The target is a bacterial DUF4258 domain-containing protein.

Target sequence: MTDVLVRIKRLVLAQRVIFTAKAEAEMYADGLTHELVFEAIVNAPALTKTLRSRNPRSGRGESLYVIKGLTYDGLAIYTKGKIATAAGREVFYVLISSKRSTDE

Starting nanobody, numbered sequentially along its chain: QVQLQESGGGLVQAGGSLRLSCTTSGFTSSFIFYSWFRQAPGEEREFVGAIISRYGLKDYADSVKGRFTISRDNAKNTFYLQMNSLKTEDTAVYYCAAQEEFDFPDLMDYDYWGQGTQVTVSS

Here is the predicted structure of the unmutated complex.
Amino acid sequence: MTDVLVRIKRLVLAQRVIFTAKAEAEMYADGLTHELVFEAIVNAPALTKTLRSRNPRSGRGESLYVIKGLTYDGLAIYTKGKIATAAGREVFYVLISSKRSTDE
Amino acid sequence: QVQLQESGGGLVQAGGSLRLSCTTSGFTSSFIFYSWFRQAPGEEREFVGAIISRYGLKDYADSVKGRFTISRDNAKNTFYLQMNSLKTEDTAVYYCAAQEEFDFPDLMDYDYWGQGTQVTVSS
């Protein structure tokens, strides 16, 4: 089984990424572009944390991935995302939060 | 309320083409996930493809890649499934489906469904 961070990076490099309205609002407030967020994710050496959550619609359990990464210029970016699937295939990475990291 | 209505189904020869339409109304969000599914007699409902309206991102089941195309006409509140190089295996009732964005969207779980339109591919 390929490591989940590698699978996330593949989706990001293919630009198959959806930003929720919350993530876009956070990015606007912090002056972040899509490209900076992608860079931080792709550069991350490891997942920071995996959270278990319940989908508020279906009630089914799902994994949320926390990734703290750096841009080339040293900007620290916190992201939280999930992998969207269709018929058992991983098709998009959905960013639910995307903001400047505040020391953790 | 939210309504989805399919049209364009019918009988077509193998190798032919057909375009399905799904007219939508009543959504309150700009973040909408649109999808096509199909179901043949005695089989489970199968994902065909999706389009994410805000980003124009598309995904297709492997069985239809290269033959089917999803598109959207924002001005007409309609999205389409263009089906080319049809095979007898494509015979099914086709459903359009949609959901408004939530914090954690799921491409296989939709609130709103059309009534279905029959597509029959003859040899």
């Amino acid at each position: 089984m390929t490591d989940v961070l590698v699978r996330i990076k593949r989706l990001v490099l293919a630009q198959r990424v959806i930003f929720t309205a919350k993530a876009e609002a956070e990015m606007y407030a912090d002056g972040l572009t899509h490209e900076l967020v992608f860079e931080a994710i792709v550069n991350a050496p490891a997942l920071t944390k995996t959270l278990r959550s319940r989908n508020p619609r279906s009630g089914r359990g799902e994994s949320l991935y926390v990734i703290k990464g750096l841009t080339y210029d040293g900007l620290a970016i916190y992201t939280k995302g999930k992998i969207a699937t269709a018929a058992g295939r991983e098709v998009f990475y959905v960013l639910i939060s995307s903001k400047r990291s505040t020391d953790e | 309320q939210v309504q989805l209505q399919e049209s364009g189904g019918g009988l077509v020869q193998a190798g032919g083409s057909l375009r399905l339409s799904c007219t939508t109304s009543g959504f309150t969000s700009s973040f909408i996930f649109y999808s096509w599914f199909r179901q043949a007699p005695g089989e489970e409902r199968e994902f065909v493809g999706a389009i994410i309206s805000r980003y124009g991102l598309k995904d297709y089941a492997d069985s239809v890649k290269g033959r089917f195309t999803i598109s959207r006409d924002n001005a007409k509140n309609t999205f389409y499934l263009q089906m080319n190089s049809l095979k007898t295996e494509d015979t099914a009732v086709y459903y359009c489906a949609a959901q408004e964005e939530f914090d954690f969207p799921d491409l296989m779980d939709y609130d709103y469904w059309g009534q279905g339109t029959q597509v029959t591919v003859s040899s």

All structures and binding outcomes here are computer predictions, not measurements.

Step 1. May I ask whether Y110W+D111A is bad news for binding?

Prediction: Yes, very bad news, and the starting design remains the template, the best design so far. In the binder's CDR3, alanine removes Asp111's salt bridge to target Arg57, while tryptophan enlarges Tyr110, which has no stable contact. Either substitution could be responsible.

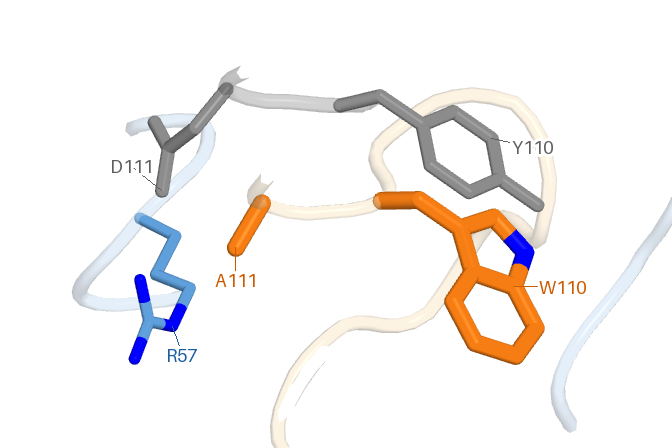
Y110W+D111A near target Arg57, with old side chains in gray, new ones in orange and target residues in blue. Only one of the repeated predictions is pictured each time, with dashes for its possible hydrogen bonds; the text follows the consensus of the predictions, so the two can differ.

Step 2. Before I order D59M+F102Y, does it hurt binding?

Prediction: Yes, binding suffers. CDR2's Asp59 pairs with target Arg89 and rests against Val91, and methionine cannot keep that charge pairing. CDR3's Phe102 only grazes target Arg57, though its replacement may contribute too.

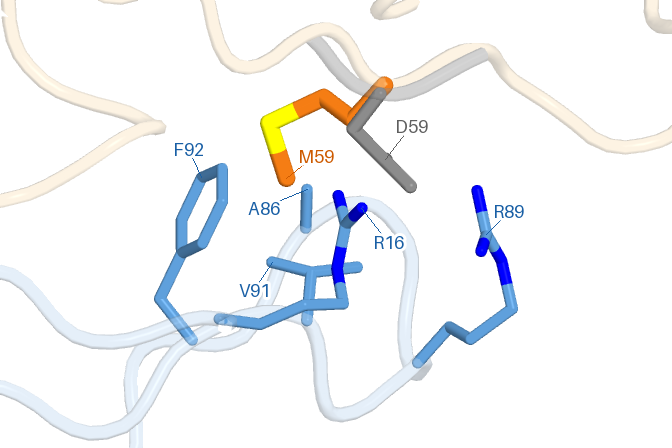
D59M among target Arg16, Arg89, Val91 and Phe92.

Step 3. What verdict would you give M108E+D111L?

Prediction: Strongly unfavourable; binding goes down. Glutamate puts a charge where CDR3's Met108 covers the nonpolar Ala86 and Ala87 of the target, and leucine gives up the salt bridge to target Arg57. Both are plausible costs.

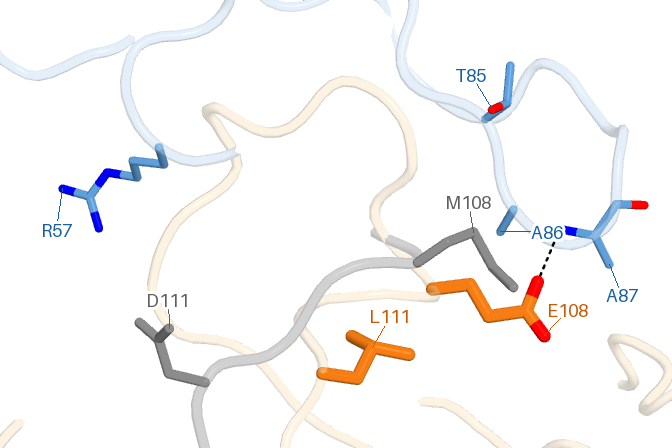
M108E+D111L with target Arg57, Ala86 and Ala87.

Step 4. Would D59F+E101D be bad news for the binder?

Prediction: No, neither good nor bad, so the template stays. Phe59 trades a salt bridge for packing against target Ala86, Arg89, Val91 and Phe92, while binder Asp62 takes up the pairing with Arg89. In CDR3, Asp101 touches target Arg57 and hydrogen-bonds to it through the backbone, whereas Glu101 has no steady partner. These gains may offset the loss of Asp59.

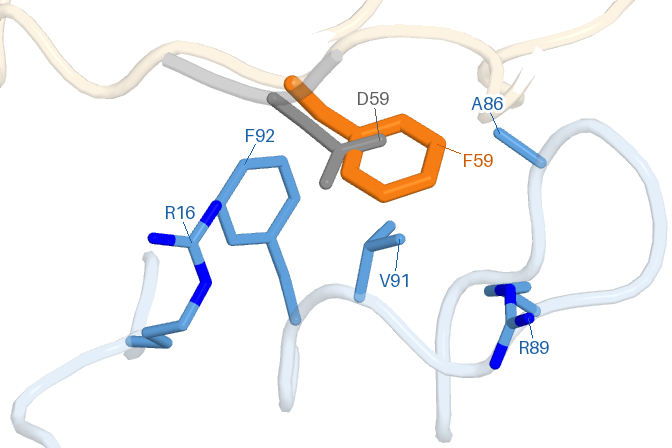
D59F among target Ala86, Arg89, Val91 and Phe92.

Step 5. Before D109W goes on the order sheet, does it hurt binding?

Prediction: Yes, binding suffers badly. CDR3's Asp109 only brushes target Arg57, Ser58 and Arg60, so direct contacts explain little. An acid probably suits this positive patch better than a bulky, neutral ring.

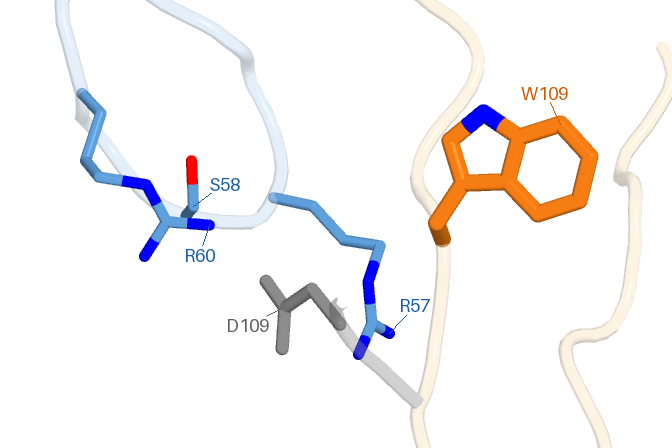
D109W laid onto the template's pose, beside target Arg57, Ser58 and Arg60.

Step 6. How would you judge F33E+Y55L?

Prediction: Unfavourable; binding falls steeply. CDR2's Tyr55 lies against target Ile18 and hydrogen-bonds to Glu24 and the Phe19 backbone, bonds that a leucine side chain cannot make. Replacing CDR1's Phe33, which lightly touches target Ile18, also brings a charge near a hydrophobic surface. The two effects cannot be separated.

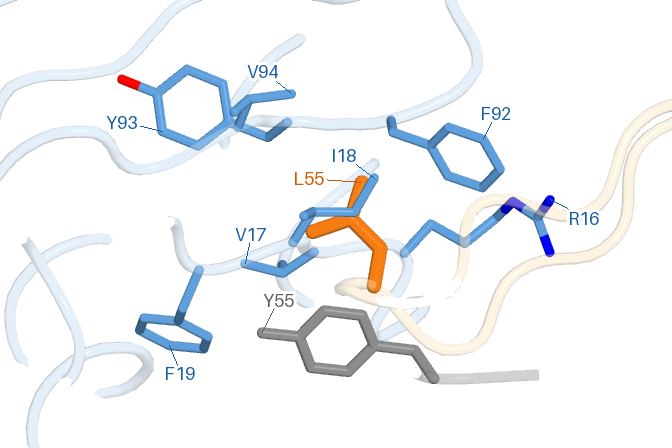
Y55L laid onto the template's pose, near target Ile18, Phe19 and Phe92.

Step 7. If you don't mind my asking, is D106Q bad news?

Prediction: Yes, very bad news. CDR3's Asp106 forms a salt bridge with target Arg60. Glutamine is still polar but is longer and uncharged, which suggests that this site wants a short acid.

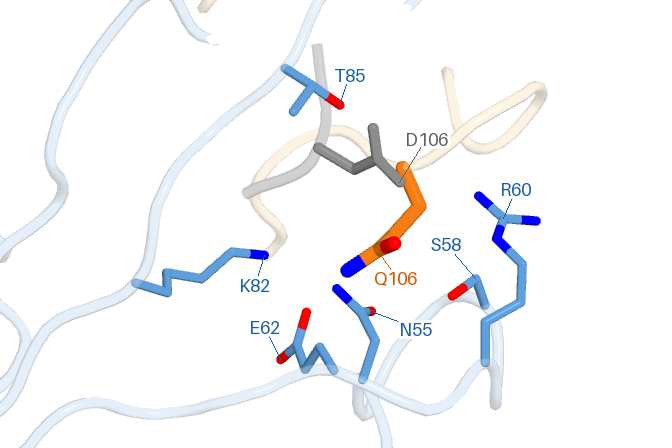
D106Q laid onto the template's pose, near target Arg60, Lys82 and Thr85.

Step 8. Tell me before I order it: does Y55F+E101Y hurt binding?

Prediction: Yes, binding suffers. Phenylalanine keeps the ring of binder Tyr55 but lacks the hydroxyl for hydrogen bonding to target Phe19 and Glu24. That is a likely cost, although the new tyrosine at binder position 101, previously without a steady contact, may share the blame.

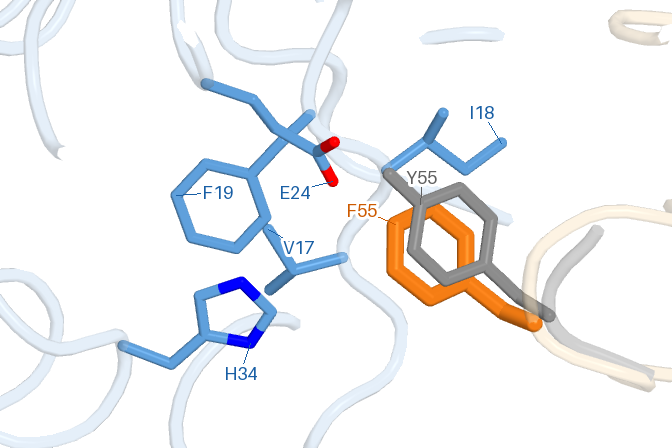
Y55F laid onto the template's pose, with target Ile18, Phe19 and Glu24.

Step 9. What is your verdict on L57R+Q99Y?

Prediction: Strongly unfavourable; binding drops. The binder's Leu57, in CDR2, sits against target Phe92, a nonpolar contact that arginine may suit poorly. The binder's Gln99, in CDR3, hydrogen-bonds to target Arg57, and a larger, stiffer tyrosine may not reproduce that geometry.

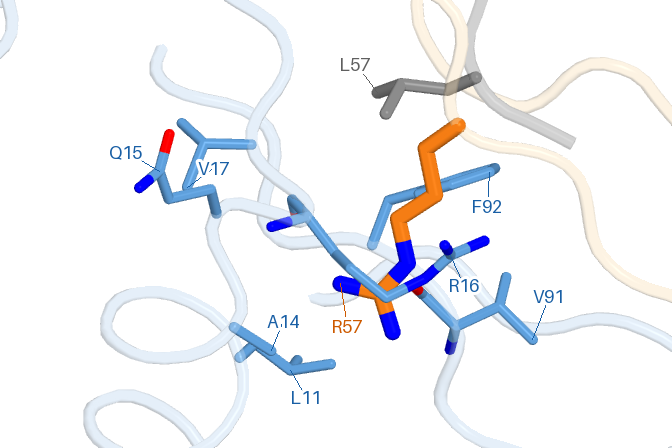
L57R laid onto the template's pose, near target Arg16, Val91 and Phe92.

Step 10. May I ask whether E101I+D106Y is bad news?

Prediction: Yes, very much so. Binder Glu101 has no stable contact to lose, but tyrosine at 106 removes the salt bridge to target Arg60. This agrees with step 7, without clearing the isoleucine.

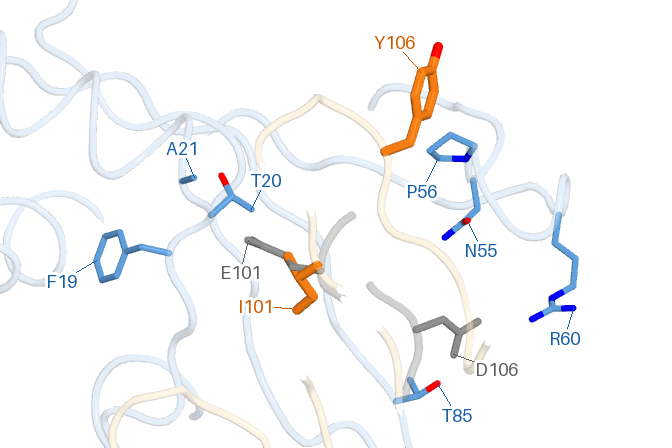
E101I+D106Y laid onto the template's pose, with target Thr20, Asn55 and Arg60.

Step 11. If I order F31W+F102E, will binding suffer?

Prediction: No, it is essentially neutral, and the pair is not kept. In CDR1, Trp31 reaches target Thr20 and Ala21, where Phe31 has no lasting contact. Binder position 102 swaps a faint touch on target Arg57 for one on Thr20. Added contact need not mean a better design.

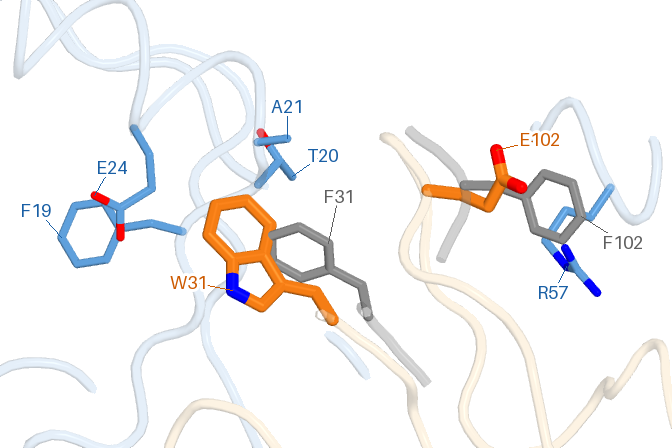
F31W+F102E with target Thr20, Ala21 and Arg57.

Step 12. What verdict would you give I52Y+P105S?

Prediction: Favourable; binding goes up, and this becomes the template. In CDR2, Ile52 touches target Ile18 and Phe92, while Tyr52 keeps only Ile18. In CDR3, Pro105 lies against target Val94 and makes a backbone hydrogen bond to Lys82. Ser105 instead rests on target Lys82, hydrogen-bonds to Glu62 and pairs backbone to backbone with Thr85, perhaps helped by the flexibility and amide hydrogen that proline lacks.

Elsewhere, binder Phe31 and Tyr55 gain packing against target Glu24 and His34 respectively, and binder Asp109 gains a backbone hydrogen bond to target Arg57. Neither substitution can be credited alone.

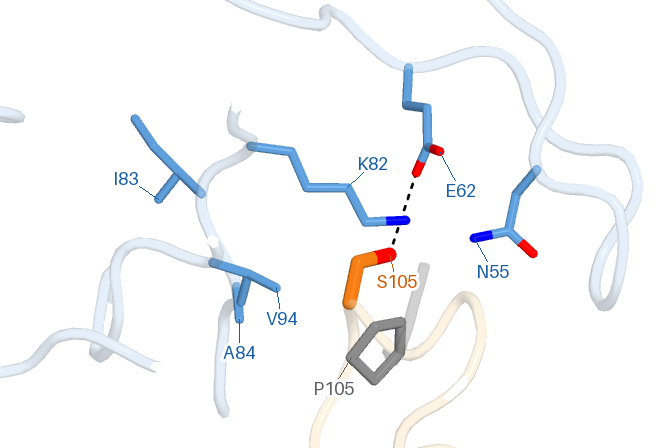
P105S among target Asn55, Glu62, Lys82 and Val94.

Step 13. Is Q99A+D106N bad news for this template?

Prediction: Yes, very bad news. Alanine loses Gln99's hydrogen bond and packing with target Arg57. Binder Asp106 now only skims target Arg60 and Thr85, and asparagine holds neither. The binder shifts: its Phe31 and Phe33 lose target Ala21, Glu24 and Ile18, while framework Phe47 gains target Ala87 and Arg89, and Tyr52 gains target Phe92. The new packing apparently fails to compensate.

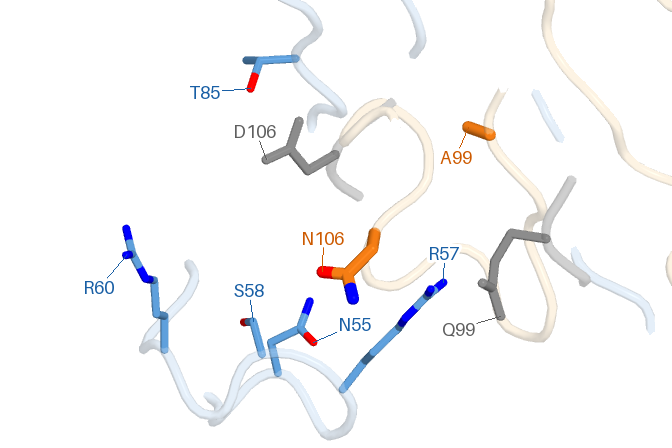
Q99A+D106N with target Arg57, Arg60 and Thr85.

Step 14. Before I order Y110W alone, does it hurt binding?

Prediction: Yes, severely. Binder Tyr110 hardly meets target Arg57, so lost contact is a poor explanation; the larger ring may crowd the loop. This substitution could therefore account for step 1 even without D111A.

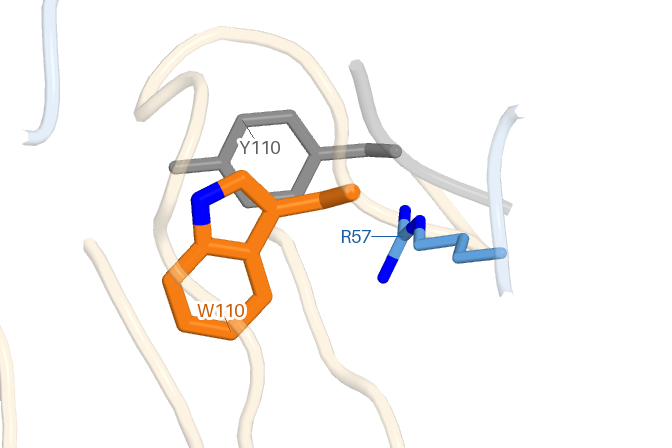
Y110W beside target Arg57.

Step 15. How would you rate K58T+M108D?

Prediction: Strongly unfavourable; binding goes down. CDR2's Lys58 bonds to target Arg16 through its backbone, which threonine could in principle preserve. Aspartate puts a charge where binder Met108 meets target Ala87. As in step 3, an acid here accompanies a large loss but is not tested alone.

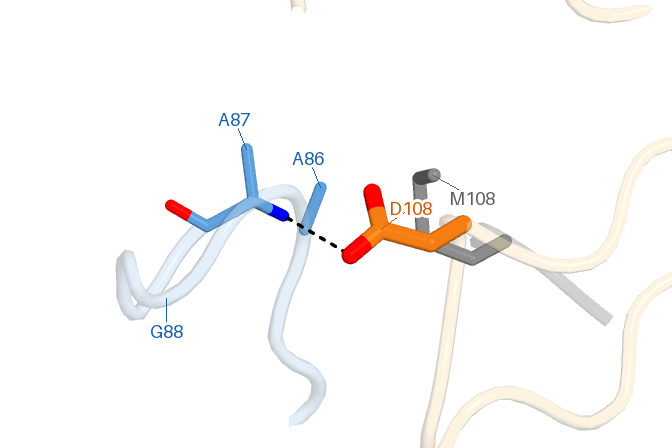
M108D beside target Ala86, Ala87 and Gly88.

Step 16. Might I ask whether F33K is bad news?

Prediction: Yes, very bad news. In this template, binder Phe33 nestles against target Ile18 and Phe92. A flexible, charged lysine is probably a poor match for that hydrophobic pair.

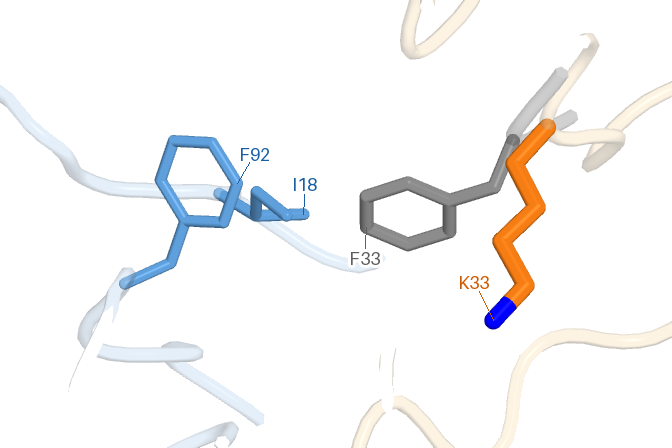
F33K with target Ile18 and Phe92.

Step 17. Before I put Y110A on the order sheet, does it hurt binding?

Prediction: No, it actually helps, and the variant becomes the template. Ala110 gives up tyrosine's slight touch on target Arg57, so the benefit seems indirect. Binder Tyr52 gains a hydrogen bond to the target's Phe19 backbone, and binder Glu100 a backbone hydrogen bond to target Arg57. Meanwhile, binder Tyr55 leaves target Ile18, and binder Asp109 loses its hydrogen bond and salt bridge to Arg57. Together with step 14, this suggests that less bulk lets CDR3 settle better.

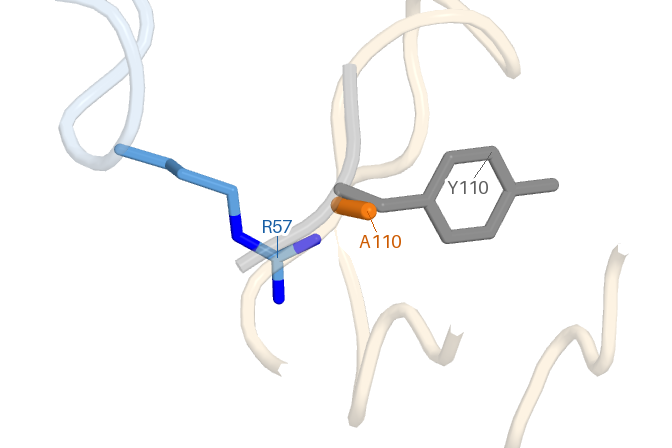
Y110A beside target Arg57.

Step 18. What verdict does Y52R deserve?

Prediction: Unfavourable; binding falls sharply, and the template stays. Binder Tyr52 both covers target Ile18 and hydrogen-bonds to the Phe19 backbone. Arginine can donate hydrogen bonds, but its charge probably fits poorly on a surface that accepts isoleucine or tyrosine.

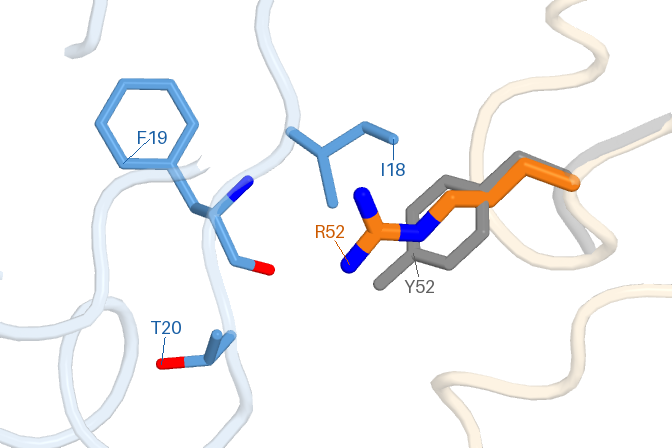
Y52R laid onto the template's pose, with target Ile18, Phe19 and Thr20.

The best design overall carries I52Y+P105S+Y110A. It is predicted to bind far better than the start, with moderate confidence in its modelled interface.

Final sequence: QVQLQESGGGLVQAGGSLRLSCTTSGFTSSFIFYSWFRQAPGEEREFVGAIYSRYGLKDYADSVKGRFTISRDNAKNTFYLQMNSLKTEDTAVYYCAAQEEFDFSDLMDADYWGQGTQVTVSS

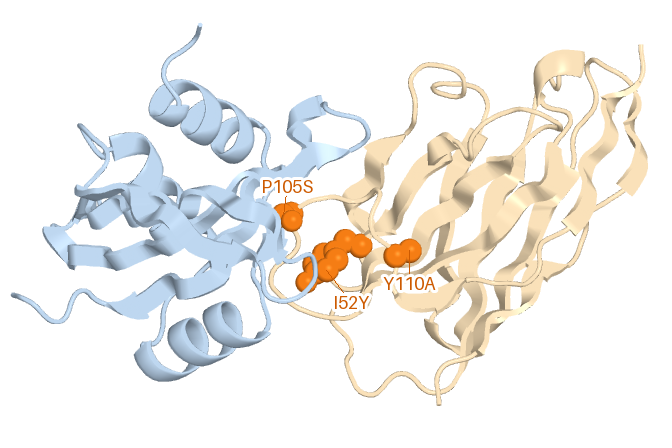
The whole final complex, with the target in pale blue, the binder in pale orange and side chains that differ from the start as orange spheres.

What does this target want from a binder? Apart from step 13, the losing variants have no reliably modelled pose, so their lessons are inferred from the template's contacts.

The predictions favour nonpolar cover for the target's strand residues Ile18, Val91 and Phe92, supplied by binder Phe33, Tyr52, Leu57 and Leu107. Binder Phe47 and Met108 extend that cover to target Ala86 and Ala87. At the target's helix, Glu24 takes a salt bridge from binder Arg54 and a hydrogen bond from Tyr55, whose hydroxyl appears worth keeping. Binder Asp59 pairs with target Arg16 and Arg89, though phenylalanine is tolerated there alongside E101D.

At the target's basic loop, the predictions favour short acids and polar partners: binder Asp106 and Asp109 for target Arg60, and binder Gln99 and Asp111 for target Arg57. They also favour serine at binder position 105, introduced together with Tyr52, where it hydrogen-bonds to target Asn55 and Thr85 in the final model, and a small side chain at 110. They argue against positive charges at binder positions 33 and 52, against giving up the acids at 106 and 109, against tryptophan at 110 and, less certainly, against an acid at 108.